Q: The target is bacterial phage shock protein A: MTLKLKLDKAGKSRVDLLARVKLSHDKLKDLRERKASLEARALEALSKNVNPSLINEVAEEIARLENLITAEEQVLSNLEVSRDGVEKSSYSDSAAYRSV

The starting minibinder is: SDEEDEREFLKALDDLLQKLLDKINELKNKDLSKEDYEEAEEEFKELYRDFKEKNKGKRPKEESIRRAKIFFRLALEFVRILSS

A: All structures and outcomes here are computed rather than measured, so real binding may differ.

Q: What does E63L do in the first round?

A: It is predicted to bind more tightly and becomes the incumbent. The glutamate, on the binder's third helix, sits near the target's similarly charged E60, whereas leucine rests against target A63. Relief of repulsion and the new nonpolar contact probably both help.

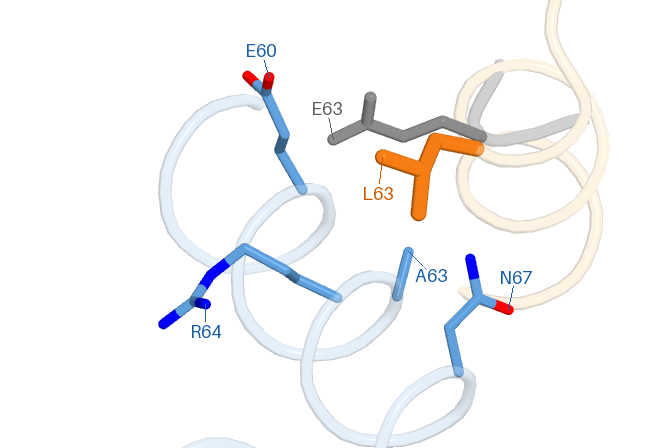
E63L near target E60, A63, R64 and N67, with the old side chain gray, the new one orange and target residues blue. Only one of the repeated predictions is pictured each time, with dashes for its possible hydrogen bonds; the text follows the consensus of the predictions, so the two can differ.

Q: What about L17F, on the binder's first helix?

A: That is predicted to bind more weakly, so leucine stays. Leucine lies against the target's P52, while phenylalanine meets N56 instead. The proline ring may be better matched by a compact aliphatic partner.

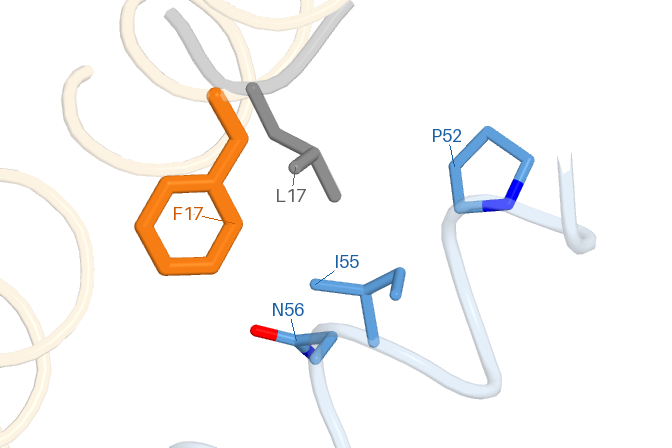
L17F beside target P52, I55 and N56.

Q: And F78I, on the third helix?

A: It underperforms in silico and is dropped. Phenylalanine spans the target's L43, L46 and S47, but isoleucine reaches only the leucines. Binder K28 also loses its hydrogen bond to the backbone of target L46, and binder L74 leaves target A42. The shorter, beta-branched side chain seems to cover this patch poorly.

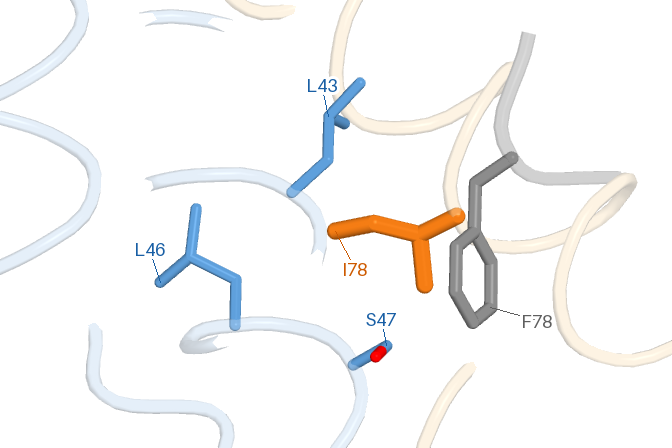
F78I beside target L43, L46 and S47.

Q: How does D14S/N25K fare?

A: The pair is predicted to bind far worse and is discarded. On the first helix, D14 grazes target N56 and N25 hydrogen-bonds to target N49; neither replacement keeps a steady contact. The salt bridge from binder R67 to target E60 disappears too. Neither change can be blamed alone.

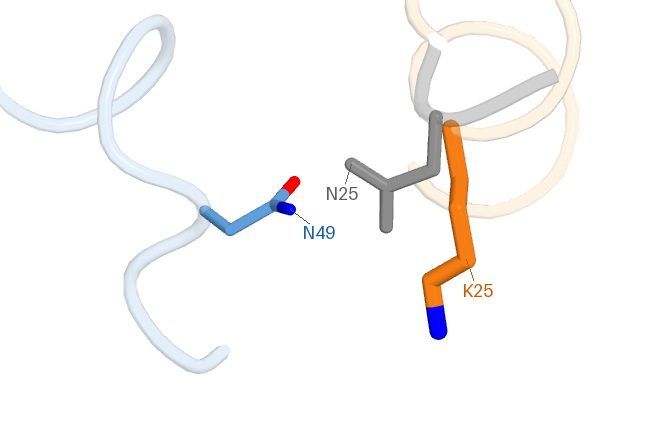
N25K beside target N49.

Q: What happens with L17Y?

A: It is predicted to be very damaging, and leucine remains. Tyrosine still meets target P52, but binder R66 loses its packing against target A63 and E66. Since both aromatics do worse here, a bulky ring may disturb how the binder sits.

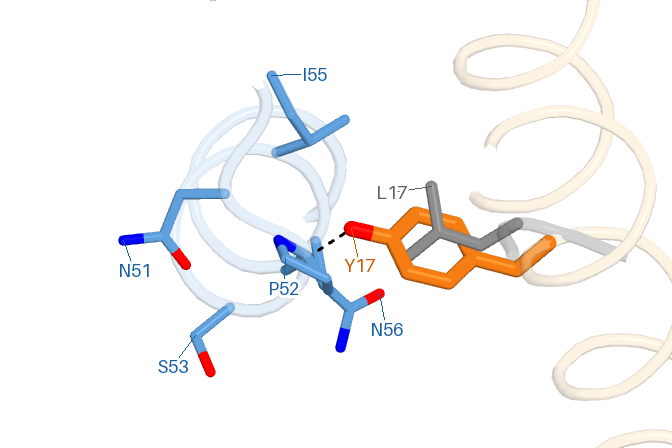
L17Y among target N51, P52, S53, I55 and N56.

Q: And L21M/I81L?

A: This pair is predicted to bind worse, leaving the incumbent in place. On the first helix, residue 21 trades target P52 for L46, while residue 81, on the third, only brushes target L43 either way. Binder R67 gains a hydrogen bond to target N56. Leaving P52 could be the cost, but the changes are not separated.

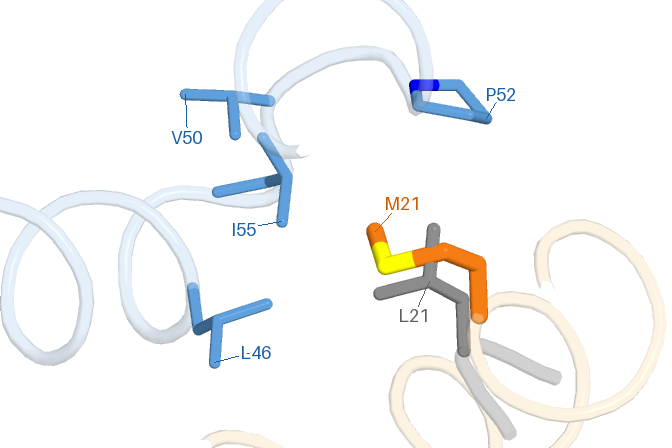
L21M among target L46, V50, P52 and I55.

Q: What does R66F do?

A: It is predicted to bind far more weakly and is rejected. This third-helix arginine lies along the target's A63, E66 and N67, forming a salt bridge with E66 and a hydrogen bond with N67. With phenylalanine, the binder cannot be placed reliably. A rigid, nonpolar ring presumably suits these polar neighbours poorly.

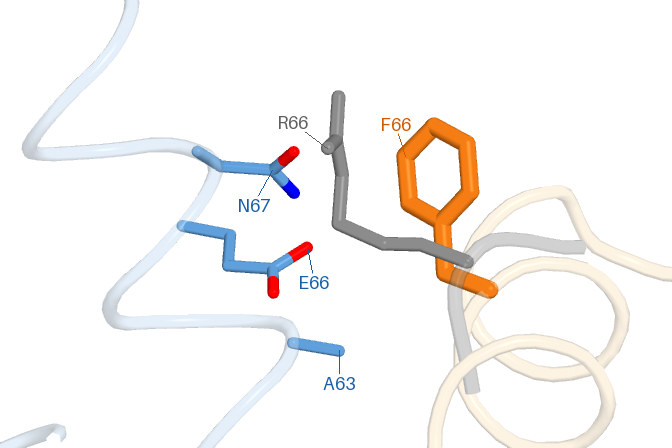
R66F beside target A63, E66 and N67.

Q: What about R67K, next door?

A: It outperforms the incumbent in silico and is carried forward with E63L. Arginine contacts target A59 and forms a salt bridge with E60. Lysine keeps the bridge and exchanges the A59 contact for a hydrogen bond to target N56. Binder L17 now reaches target I55, and binder L63 reaches E60, suggesting that the slimmer cation allows a closer fit.

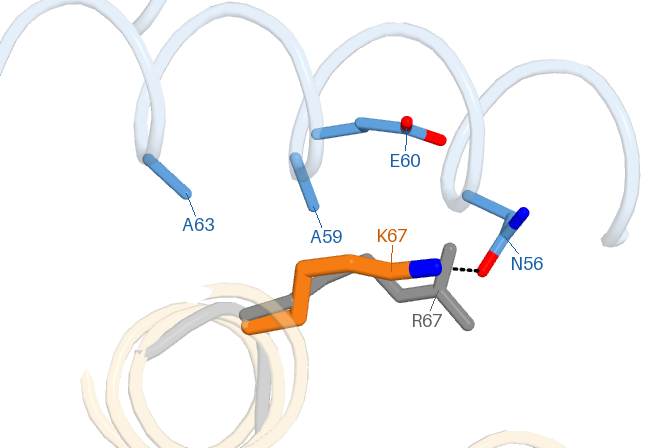
R67K among target N56, A59, E60 and A63.

Q: How does F78I behave on this new background?

A: It is predicted to bind far worse, so phenylalanine stays. Isoleucine again misses target S47. Binder I24 and K28 lose their contacts with target L46, and K28 also leaves S47, although binder L21 gains target I55.

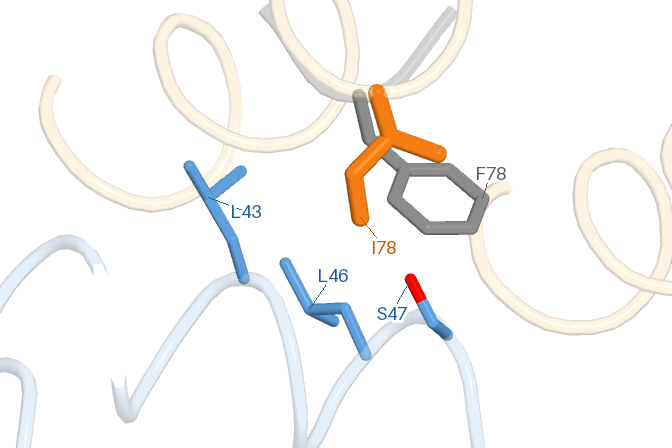
F78I against target L43, L46 and S47.

Q: What comes of I70V/F71M?

A: The pair is predicted to be advantageous and joins the incumbent. In the middle of the third helix, valine keeps isoleucine's contacts with target A59, I62 and A63 but gives up E66. Methionine keeps phenylalanine's contacts with target N56 and A59 but gives up I55. Binder K67 now nestles against N56 and A59, and binder I81 against target L43, while binder L74 and E77 leave L43 and binder L63 leaves target E60. Smaller or more flexible side chains may fit this alanine-rich surface better, though neither change can take the credit alone.

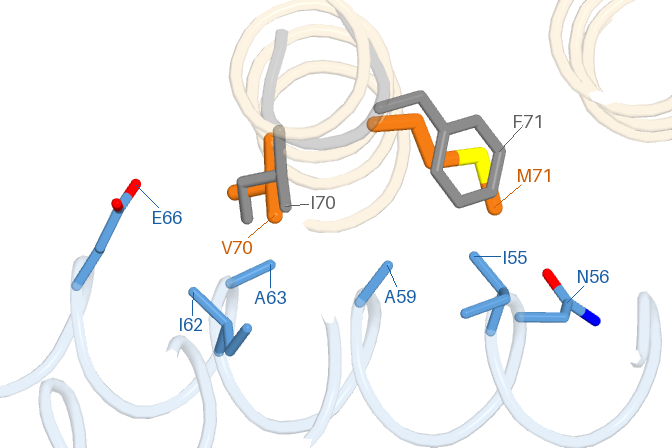
I70V/F71M among target I55, N56, A59, I62, A63 and E66.

Q: And L63K/M71H?

A: Together they are predicted to bind more weakly and are not kept. Binder L63 touches the target's A63 and R64, whereas lysine finds no lasting partner, perhaps repelled by R64. Histidine retains methionine's partners, adds target I55 and hydrogen-bonds to target N56, but binder K67 loses its own bond to N56. Either change could be responsible.

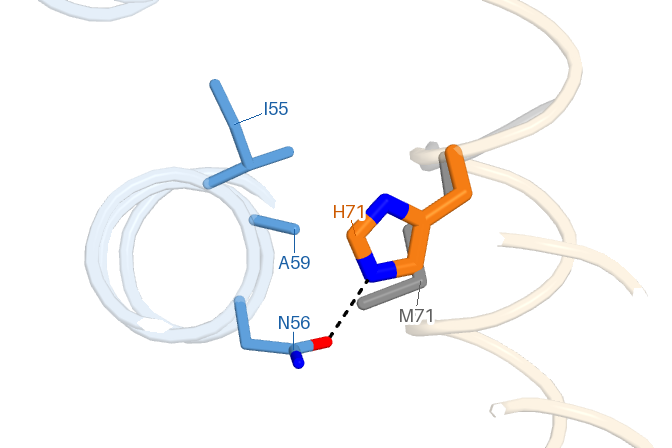
M71H beside target I55, N56 and A59.

Q: What does the round with F78L show?

A: It is predicted to be tolerated, with no clear gain, so the incumbent keeps F78. Leucine holds target L46 and S47 and lets go of L43, which binder L74 picks up. Binder I24 and K28 lose the same contacts as in the second F78I round, so those losses alone cannot explain isoleucine's result. Reaching S47, or avoiding a beta branch in the helix, may matter more than aromaticity.

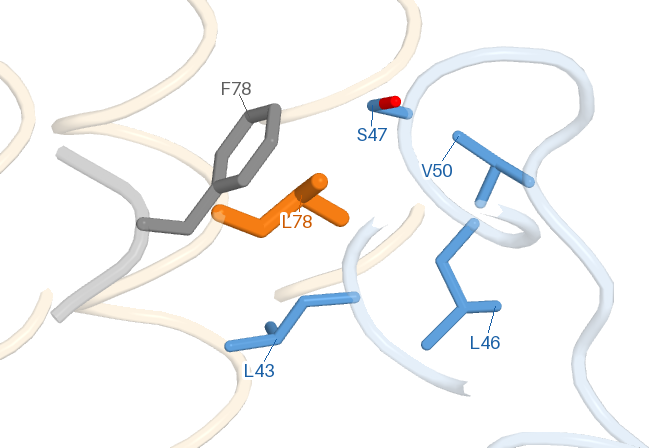
F78L among target L43, L46, S47 and V50.

Q: How about E62L?

A: It is predicted to bind about as well and is not adopted. This third-helix glutamate hydrogen-bonds to target N67, which leucine merely skims. That bond apparently adds little, perhaps because water competes for it.

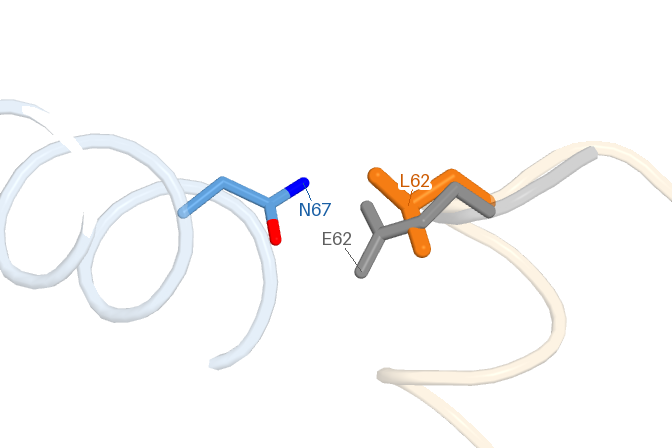
E62L beside target N67.

Q: And R66K?

A: It performs about the same in silico, and arginine stays. Lysine lies against target A63 and N67 without the salt bridge to target E66 or the hydrogen bond to N67. Taken with R66F, this suggests that a flexible, positive side chain matters more than those particular bonds.

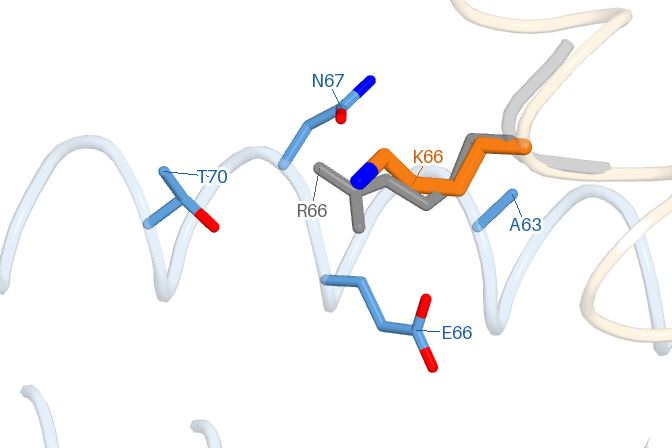
R66K among target A63, E66, N67 and T70.

Q: What happens with K67L?

A: It is predicted to be highly damaging and is discarded. Lysine hydrogen-bonds to target N56, touches A59 and pairs with the charge of E60. Leucine can make neither polar interaction, which plausibly explains the result, though no dependable placement of the binder emerges to confirm it.

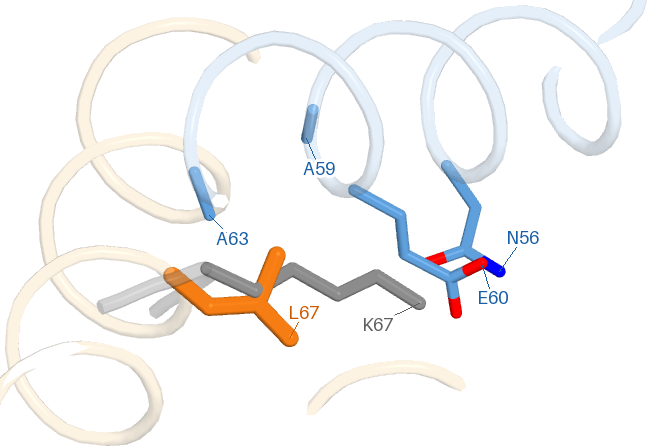
K67L among target N56, A59, E60 and A63.

Q: What about L63T?

A: It underperforms the incumbent in silico, so leucine is retained. Where leucine leans on target A63 and R64, threonine only grazes A63 and N67, and binder K67 loses its salt bridge to target E60. Threonine is probably too short and polar for the space.

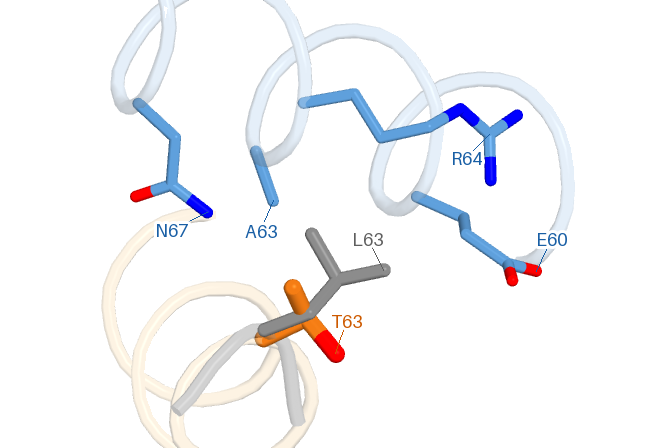
L63T near target E60, A63, R64 and N67.

Q: And L63E, restoring the starting residue?

A: It is predicted to bind worse and is set aside. Glutamate forms a salt bridge with target R64, but the contact with target A63 goes, as does the bridge from binder K67 to target E60. A new charge pair seemingly cannot repay those losses.

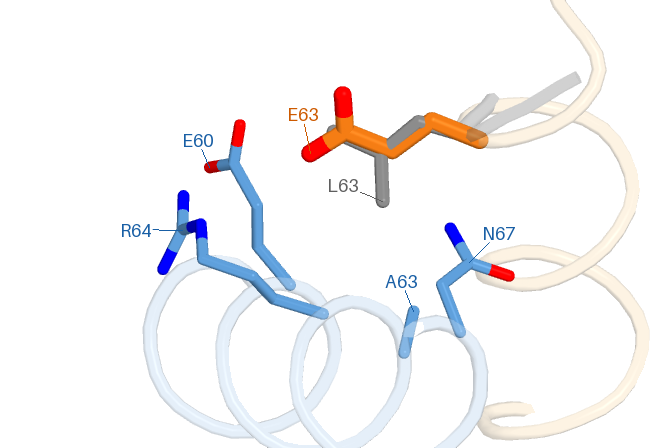
L63E near target E60, A63, R64 and N67.

Q: Which design comes out best overall?

A: The incumbent with E63L/R67K/I70V/F71M, which is predicted to bind far better than the start and has a confidently modelled interface: SDEEDEREFLKALDDLLQKLLDKINELKNKDLSKEDYEEAEEEFKELYRDFKEKNKGKRPKELSIRKAKVMFRLALEFVRILSS

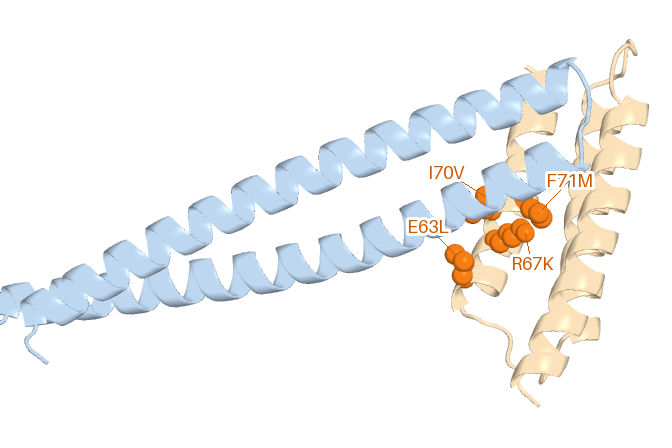
The final complex, with the target pale blue, the binder pale orange and side chains that differ from the start as orange spheres.

Q: What does this target want from a binder?

A: The predictions favor a third helix that combines modest hydrophobic side chains with positive charges. Binder L63, V70 and M71 cover the target surface around A59, I62 and A63. Binder position 67 favors lysine, linking target N56 and E60, while position 66 accepts arginine or lysine. Binder R73 pairs with target E39 and E66, though no round probes it.

At the target's L43, L46 and S47 patch, binder position 78 favors phenylalanine or leucine, with binder I24, K28 and I81 alongside. On the first helix, the predictions favor keeping L17 and L21 against target P52.

They disfavor aromatic rings at binder positions 17 and 66, isoleucine at 78, leucine at 67, glutamate or threonine at 63, and the combination D14S/N25K.